This site on a C2 domain-containing protein from Xenocypridinae poses a problem of mixed chemistry. Its strands expose aromatic and aliphatic side chains among acids and bases, so an antibody Fv has to cover greasy surface without stranding nearby charges. All structures and effects on binding here were computed, not measured.

Target: MAVFYDLRLMTLAVLMLVSQLDSASATVELRNLRGSKLSGDFGNKPDPYVLMYCNGQEKIARKKEATSNPDWTGQVFTFSSCKSGHKLRVEVWDEDPGKDDHMGTYQGNVGKGSSNPVKFSVGKGTVQFTYNVK

Starting Fv: VH: QVQLQQSGPGLVKPSQTLSLTCAISGDSIKSRHLSWNWIRQSPSRGLEWLGRIFYRGIWLNDYALSVKSRITINPDTSKNQFSLQLNSVTPEDTAVYYCARSDVLKLGAFDIWGQGTLVTVSS VL: DIQMTQSPSSLSASVGDRVTITCRASQTIYDELAWYQQKPGKAPKLLIYAASTLQSGVPSRFSGSGSGTDFTLTISSLQPEDFATYYCQQSNDRPTFGQGTKVEIK

Computed backbone of the complex, before any changes:
């Protein structure tokens, strides 16, 4: 009787400690962000920027002027409260005088592990990135 | 041009709920790169961000960990307003409360502020 | 939470002086830093965002520099209207503010 209760309490305590350690150290890092063959309103080169969201945190990859192939691969976007099970949302926009245009959106559940590649269509082009969950 | 107008009571008794409202003119509360924040300031704690609500196709929020168990921020799109509710207040919640607009294109800087509301928590 | 530490806590300067205020983050915030001016009885006013970008309508005597953990606000030639308290604020994570630097005119 007492042995079974002690074992279950030990198991719950270990699960809570592991969960707390994961929560305390869990961080999503989004890397290798780039676009390919992106097109503006009139088939021209866009001025793309990217908005990223996870668990109430928001990041921007600041615009690249006049390019169909924006490259943010030198930047790391860190979400300190983002972990497996949260939704990661990535929006691609074209900055225009007066009104910016939405180009495409990715939304998915944050996975597990050290490498999560993502690639999604944006018009006739693509955007891709990789994230890890630390 | 863009203005944030605050309203709400300046005196709240301990254990009650602090309630404030911020009215937005010159912008839409649903603007896709803006966020709507509550910040407070007291002599002992300085400037302290409390939380925000924002629209990005869906409504999203984020709250400071120190108040997360007691805070709610709600939009009212029909009135172009957002609210602060802080439950179970104590005298340590006495502060000047500000609403503020932030802009992801300015890396989340607070570029428009309300005038502030002194809220005193006292018997 | 990311802690922001300002230096000095207060300073006295004369009109025309160059004033420098520093801000240090407890971890890298890249360039995700803003500076604010606050006068007694008023809300803070944004001066600088993205570490070095001047907010519209702010005099060019204000400038910001730094990246990573160490940041500086500079007033190149102090004016009587610059008597105020200055705050830094990071937005790399949930926003936090420095404790402020009070600038007093001699």
């Amino acid at each position: 009787m007492a042995v079974f209760y002690d074992l279950r309490l030990m198991t719950l305590a270990v699960l809570m400690l592991v969960s707390q350690l994961d929560s305390a150290s869990a961080t999503v890092e989004l890397r290798n962000l780039r676009g390919s063959k992106l097109s503006g309103d009139f088939g021209n080169k866009p001025d793309p920027y990217v908005l990223m969201y996870c668990n109430g945190q928001e990041k921007i990859a600041r615009k690249k002027e006049a390019t169909s192939n924006p490259d943010w691969t030198g930047q790391v976007f860190t979400f300190s409260s983002c972990k497996s099970g949260h939704k990661l949302r990535v929006e691609v926009w074209d900055e225009d005088p007066g009104k910016d245009d939405h180009m495409g959106t990715y939304q998915g559940n944050v996975g597990k592990g050290s490498s999560n590649p993502v690639k999604f269509s944006v018009g006739k082009g693509t955007v891709q990135f990789t994230y890890n969950v630390k | 041009q863009v203005q944030l107008q605050q309203s709400g009571p300046g005196l709240v008794k301990p254990s009650q709920t602090l309630s404030l409202t911020c009215a937005i003119s010159g912008d839409s509360i649903k603007s896709r790169h803006l966020s709507w924040n509550w910040i407070r300031q007291s002599p002992s704690r300085g400037l302290e961000w409390l939380g925000r609500i924002f629209y990005r196709g869906i409504w999203l929020n984020d709250y400071a960990l120190s108040v997360k168990s007691r805070i709610t921020i709600n939009p009212d799109t029909s009135k172009n307003q957002f609210s602060l509710q802080l439950n179970s207040v104590t005298p340590e919640d006495t502060a000047v409360y500000y609403c503020a607009r932030s802009d992801v294109l300015k890396l989340g800087a607070f570029d428009i502020w309300g005038q502030g509301t002194l809220v005193t928590v006292s018997s | 939470d990311i802690q922001m530490t300002q230096s000095p806590s207060s300073l006295s300067a004369s009109v025309g002086d160059r004033v420098t205020i520093t801000c240090r983050a407890s971890q890298t915030i890249y360039d995700e830093l803003a500076w604010y001016q606050q006068k007694p009885g008023k809300a803070p006013k944004l001066l600088i965002y993205a570490a070095s970008t001047l907010q519209s309508g702010v005099p060019s005597r204000f400038s910001g520099s730094g990246s990573g953990t160490d940041f500086t606000l500079t007033i190149s030639s102090l004016q009587p209207e610059d008597f105020a308290t200055y705050y830094c604020q990071q937005s790399n994570d949930r926003p936090t503010f420095g404790q402020g630097t009070k600038v007093e005119i001699k």

Numbering is sequential along each chain. Antibody residues are marked HC (heavy chain) or LC (light chain); unmarked residues are the target's.

## Mutant 1

LC aspartate 31 to leucine and aspartate 93 to glutamate were compared with the starting design, which kept a large predicted advantage. LC Asp31 in CDR-L1 had formed a salt bridge with target Arg62, which leucine cannot do. In CDR-L3, the longer glutamate lost the aspartate's hydrogen bonds to Gln57 and Ser80.

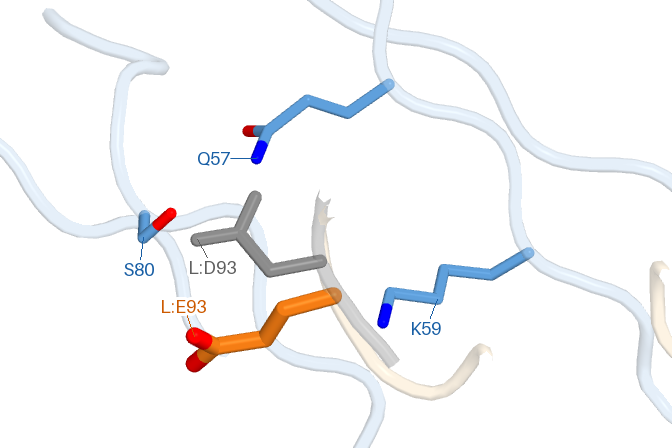
LC aspartate 93 to glutamate near target Gln57, Lys59 and Ser80, with the old side chain gray, the new orange and the target blue. Here and below, any dashes link polar atoms that lie close in one sampled model; only those that persist from model to model count as bonds in the text.

## Mutant 2

HC arginine 32 to asparagine and leucine 107 to serine, with LC tyrosine 30 to glycine and asparagine 92 to aspartate, brought a steep decline in predicted affinity. The complex could not be modelled reliably. HC Arg32 had paired with target Glu91 and HC Leu107 had rested against Arg62, but no single replacement could be blamed.

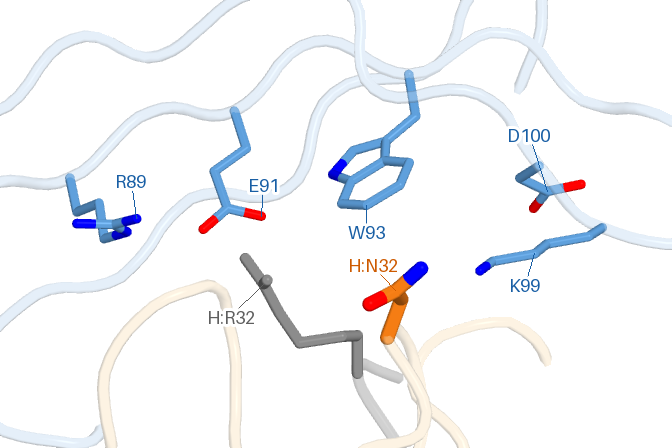
HC arginine 32 to asparagine near target Arg89, Glu91 and Trp93.

## Mutant 3

Modelling suggested that HC arginine 52 to isoleucine, phenylalanine 54 to aspartate and arginine 56 to lysine, with LC asparagine 92 to serine, greatly loosened binding. No dependable pose emerged. The original CDR-H2 residues had engaged target Tyr53, Gly56 and Glu58, and an aspartate so near Glu58 may have been repelled.

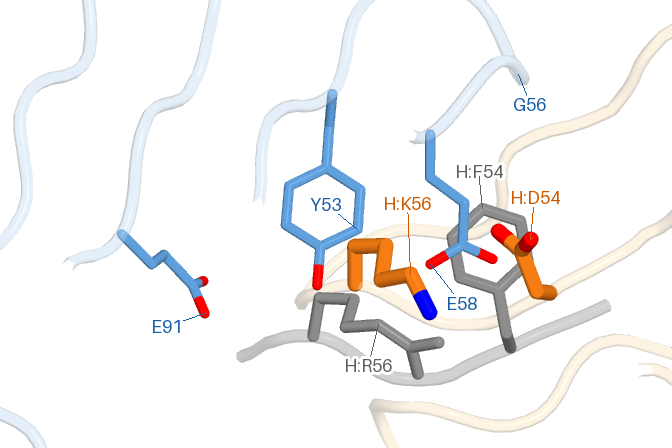
HC arginine 56 to lysine and phenylalanine 54 to aspartate near target Tyr53, Gly56 and Glu58.

## Mutant 4

With HC phenylalanine 54 to tyrosine, HC valine 104 to aspartate and LC aspartate 93 to leucine, the predicted grip was far worse. Placement was again uncertain. HC Val104 in CDR-H3 had lain against target Leu51, Glu58 and Ile60, plausibly a costly place to bury a carboxylate.

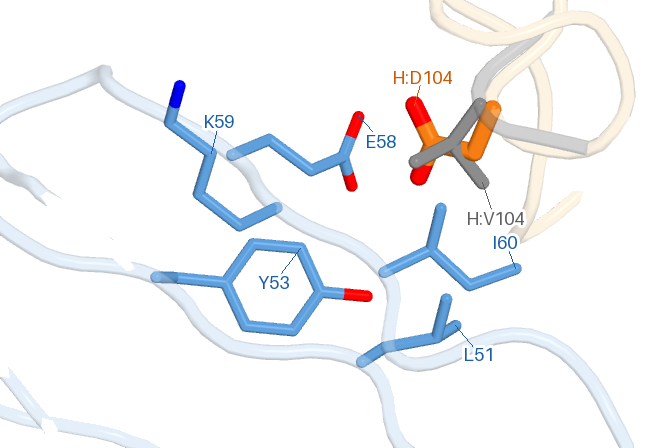
HC valine 104 to aspartate, laid onto the earlier pose, near target Leu51, Glu58 and Ile60.

## Mutant 5

HC leucine 107 to lysine with LC asparagine 92 to aspartate was computed to reduce affinity sharply. LC Asp92 gained a salt bridge to target Lys59, but Arg62 lost both the leucine's packing and its bridge to LC Asp31. Bringing lysine toward an arginine may have disturbed that corner.

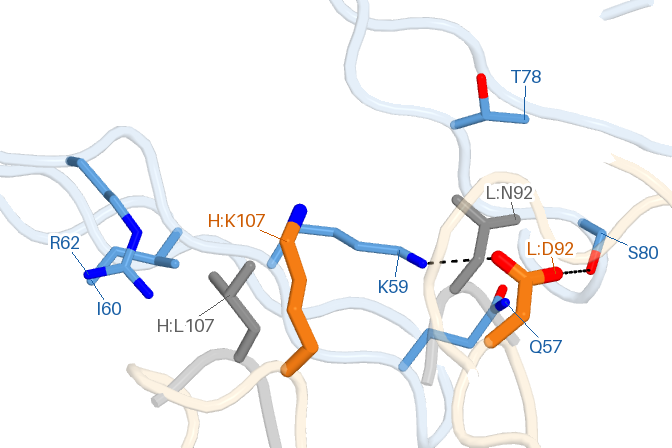
LC asparagine 92 to aspartate and HC leucine 107 to lysine near target Gln57, Lys59 and Arg62.

## Mutant 6

HC histidine 33 to phenylalanine, HC leucine 105 to lysine and LC glutamate 32 to tyrosine probably improved binding, as modelled. HC Phe33 in CDR-H1 covered target Tyr49 and Leu51, where histidine had made no stable contact. HC Lys105 kept the leucine's packing against Tyr49 and added a salt bridge to Asp100, using both its hydrocarbon stem and its charged tip. LC Tyr32 traded a bridge to Lys59 for a hydrogen bond to the Ile60 backbone. All three were carried forward.

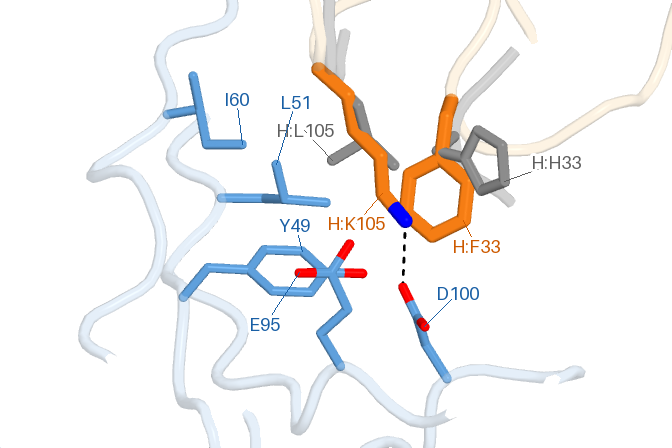
HC leucine 105 to lysine and histidine 33 to phenylalanine near target Tyr49, Leu51 and Asp100.

## Mutant 7

Against HC phenylalanine 33 to tryptophan, phenylalanine 54 to lysine and valine 104 to tryptophan, plus LC aspartate 93 to lysine, the best design so far held a wide predicted advantage. Both tryptophans found packing and HC Lys54 paired with target Glu58. However, contacts with Tyr49, Tyr53 and Ser80 were lost, perhaps because the larger rings shifted the fit.

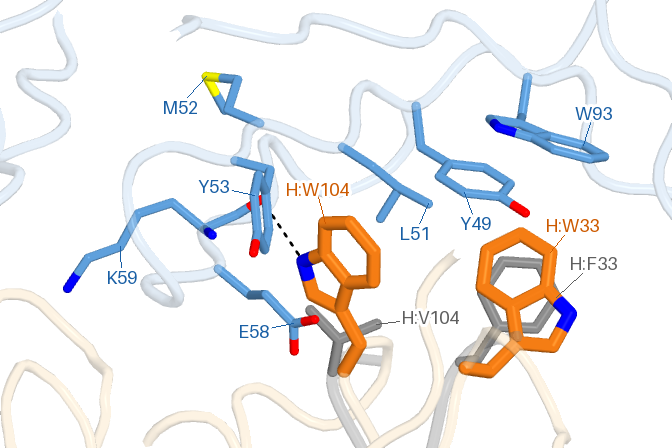
HC valine 104 and phenylalanine 33 to tryptophan near target Tyr49, Leu51, Lys59 and Trp93.

## Mutant 8

HC phenylalanine 33 to valine, phenylalanine 54 to tyrosine and valine 104 to isoleucine, with LC tyrosine 30 to aspartate, left predicted affinity essentially unchanged. HC Ile104 extended its packing to target Lys59, while HC Val33 only grazed Tyr49 and Leu51 and HC Tyr54 left Tyr53. Gains and losses may have cancelled, and nothing was kept.

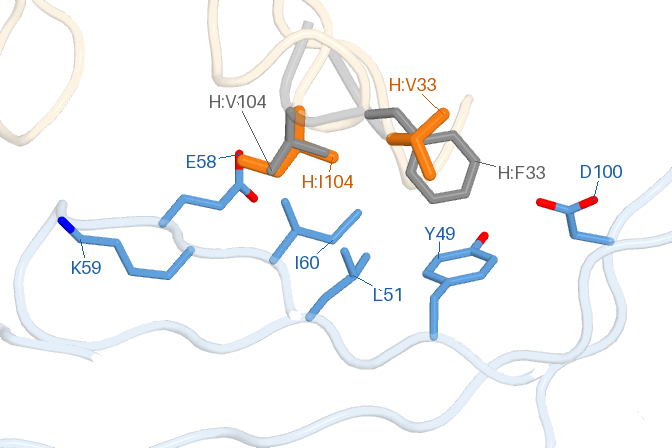
HC valine 104 to isoleucine and phenylalanine 33 to valine near target Tyr49, Leu51 and Lys59.

## Mutant 9

The model suggested that HC phenylalanine 54 to leucine with valine 104 to isoleucine tightened binding. HC Leu54 lay against target Glu58 instead of Tyr53 and Gly56, and HC Leu60 took up packing on Tyr53. HC Ile104 touched the same residues as valine, perhaps filling the space better, while LC Tyr30 engaged Gln75 and Val76. Both replacements were retained.

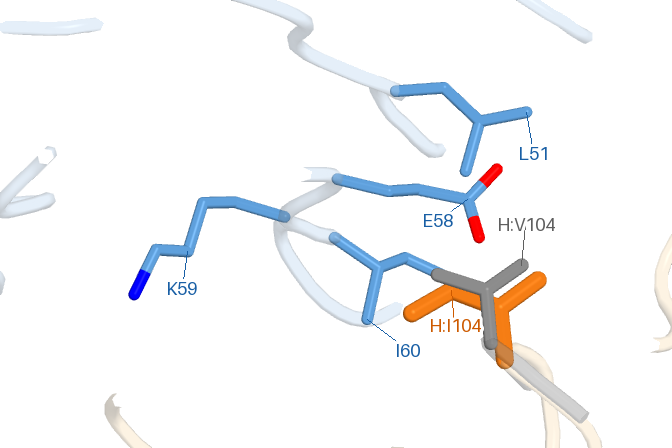
HC valine 104 to isoleucine near target Leu51, Glu58 and Ile60.

## Mutant 10

With HC serine 31 to lysine, leucine 54 to phenylalanine and isoleucine 104 to valine, the Fv was predicted to grip worse. Neither residue at HC 31 held a contact, and the reversions cost HC Leu60 its packing on target Tyr53. This supported the leucine and isoleucine as a pair without separating them.

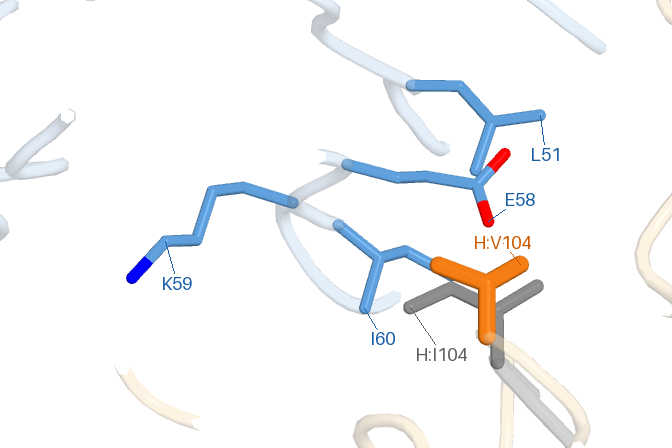
HC isoleucine 104 to valine near target Leu51, Glu58 and Ile60.

## Mutant 11

HC serine 35 to asparagine, with LC tyrosine 30 to tryptophan and aspartate 93 to asparagine, was strongly affinity-reducing in the prediction. HC Asn35 gained a hydrogen bond to target Glu58, but LC Trp30 lost the tyrosine's bond to the Val76 backbone. Neutral LC Asn93 kept Ser80 while giving up Gln57 and a salt bridge to Lys59.

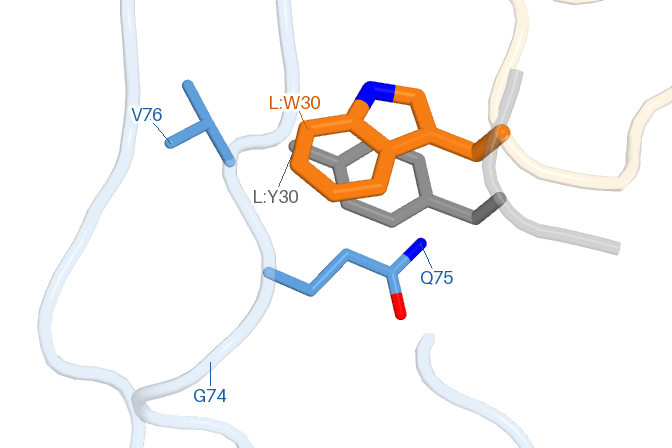
LC tyrosine 30 to tryptophan near target Gly74, Gln75 and Val76.

## Mutant 12

HC lysine 30 to threonine and glycine 108 to alanine, with LC tyrosine 32 to glutamate and threonine 53 to serine, probably strengthened modelled binding. LC Glu32 restored the salt bridge to target Lys59 and, like the tyrosine, hydrogen-bonded to Gln75. The other new residues made no lasting contact, so any contribution was presumably indirect. All four went forward.

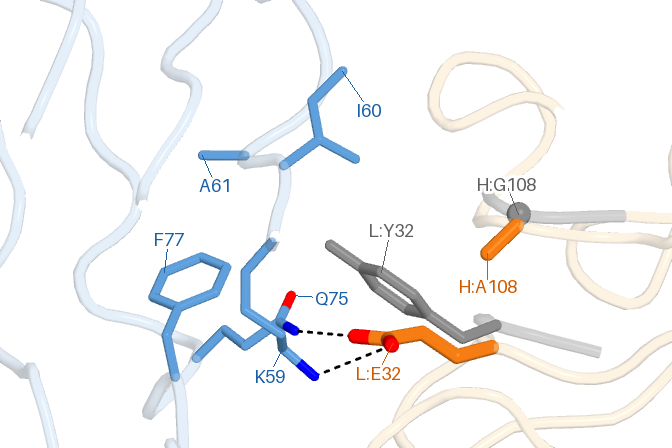
LC tyrosine 32 to glutamate and HC glycine 108 to alanine near target Lys59, Ile60 and Gln75.

## Mutant 13

HC lysine 105 to valine with LC aspartate 31 to glutamine left the predicted advantage heavily with the best design so far. Valine lost the lysine's packing on target Tyr49 and its salt bridges to Glu95 and Asp100, while glutamine lost the bridge to Arg62. Either loss of charge could have mattered.

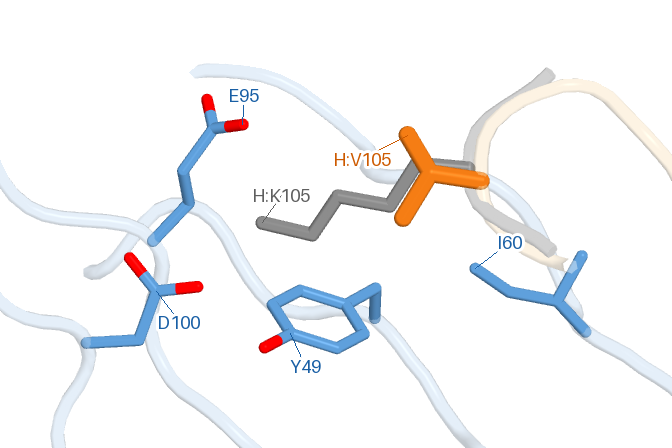
HC lysine 105 to valine near target Tyr49, Glu95 and Asp100.

## Mutant 14

HC isoleucine 104 to valine, lysine 105 to tyrosine and alanine 108 to glycine, with LC arginine 94 to proline, caused a large decline in computed affinity. No trustworthy pose remained. Tyrosine offered no charge for target Glu95 and Asp100, and proline could not donate the arginine's hydrogen bonds to Ser80 and Ser81.

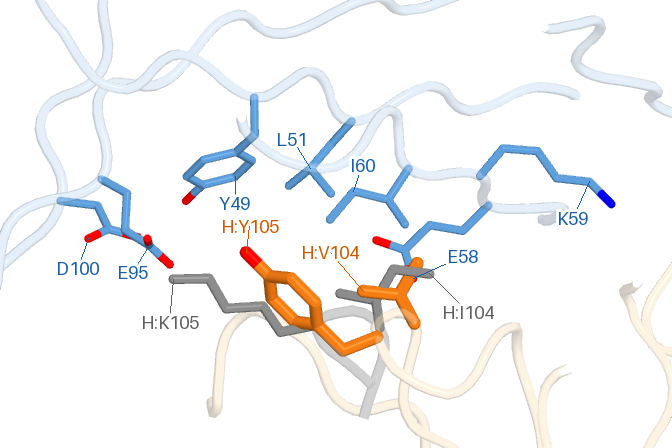
HC isoleucine 104 to valine and lysine 105 to tyrosine near target Tyr49, Leu51, Glu95 and Asp100.

## Mutant 15

Modelling suggested that HC arginine 32 to leucine with asparagine 61 to isoleucine hardly changed binding. Leucine lay against target Trp93 as arginine had, implying that packing mattered more than charge there. HC 61 only brushed Asn55 and Gly56 either way. Neither replacement was kept.

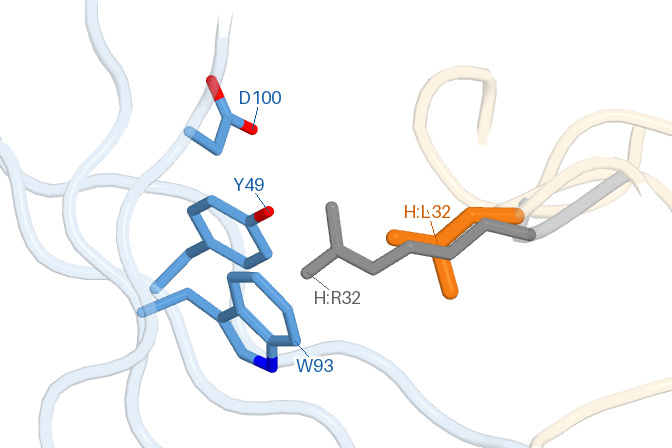
HC arginine 32 to leucine near target Tyr49, Trp93 and Asp100.

## Mutant 16

With HC arginine 32 to lysine and serine 35 to leucine, the predicted grip was about the same. Lysine also rested on target Trp93, and leucine, like serine, scarcely reached Glu58. The best design so far stood.

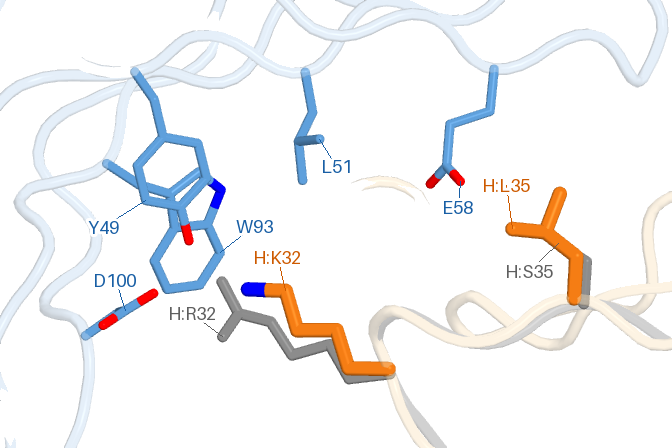
HC arginine 32 to lysine and serine 35 to leucine near target Glu58 and Trp93.

## Mutant 17

HC leucine 54 to lysine, with LC serine 91 to arginine and arginine 94 to lysine, was predicted to reduce affinity. HC Lys54 bridged to target Glu58, but LC Arg91 put positive charge beside Lys59. LC Lys94 lost the hydrogen bonds to Ser80 and Ser81, which may need arginine's broader guanidinium group.

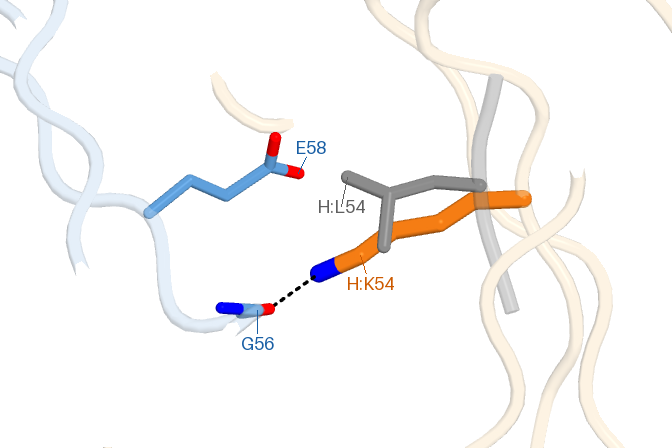
HC leucine 54 to lysine near target Gly56 and Glu58.

## What the target wants

Mutant 12 was the best overall, with a confidently modelled interface and far better predicted binding than the start.

Final Fv: VH: QVQLQQSGPGLVKPSQTLSLTCAISGDSITSRFLSWNWIRQSPSRGLEWLGRILYRGIWLNDYALSVKSRITINPDTSKNQFSLQLNSVTPEDTAVYYCARSDIKKLAAFDIWGQGTLVTVSS VL: DIQMTQSPSSLSASVGDRVTITCRASQTIYDELAWYQQKPGKAPKLLIYAASSLQSGVPSRFSGSGSGTDFTLTISSLQPEDFATYYCQQSNDRPTFGQGTKVEIK

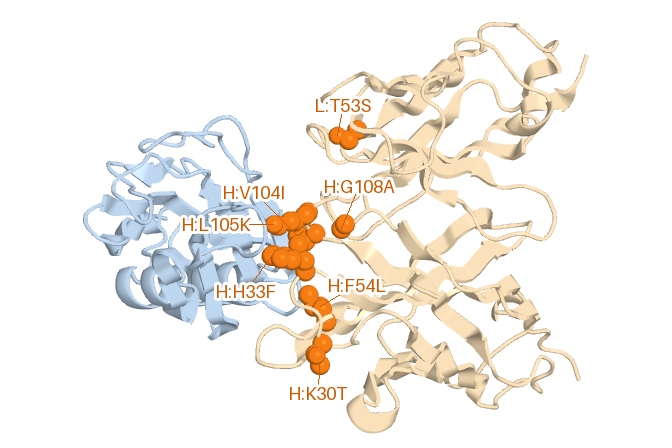
The final complex, with the target pale blue, the Fv pale orange and side chains differing from the start as orange spheres.

The predictions favor moderately sized hydrophobic residues over the strands: HC Ile104 on target Leu51 and Ile60, HC Leu54 against Glu58, HC Leu60 on Tyr53 and HC Phe33 on Tyr49. HC 32 appears to need only a side chain that packs on Trp93.

Around that core they favor matched charges: HC Lys105 for target Glu95 and Asp100, HC Arg56 for Glu58, LC Glu32 for Lys59, and LC Asp31 for Arg62, with HC Leu107 packed alongside. LC Tyr30 hydrogen-bonds to the Val76 backbone, and LC Asp93 and Arg94 hold the Ser80–Ser81 loop.

They disfavor replacing LC Asp31, LC Asp93 or HC Lys105, putting aspartate or tryptophan at HC 104, and bringing positive charge near target Lys59 or Arg62. Because replacements always came in groups, these preferences remain inferences.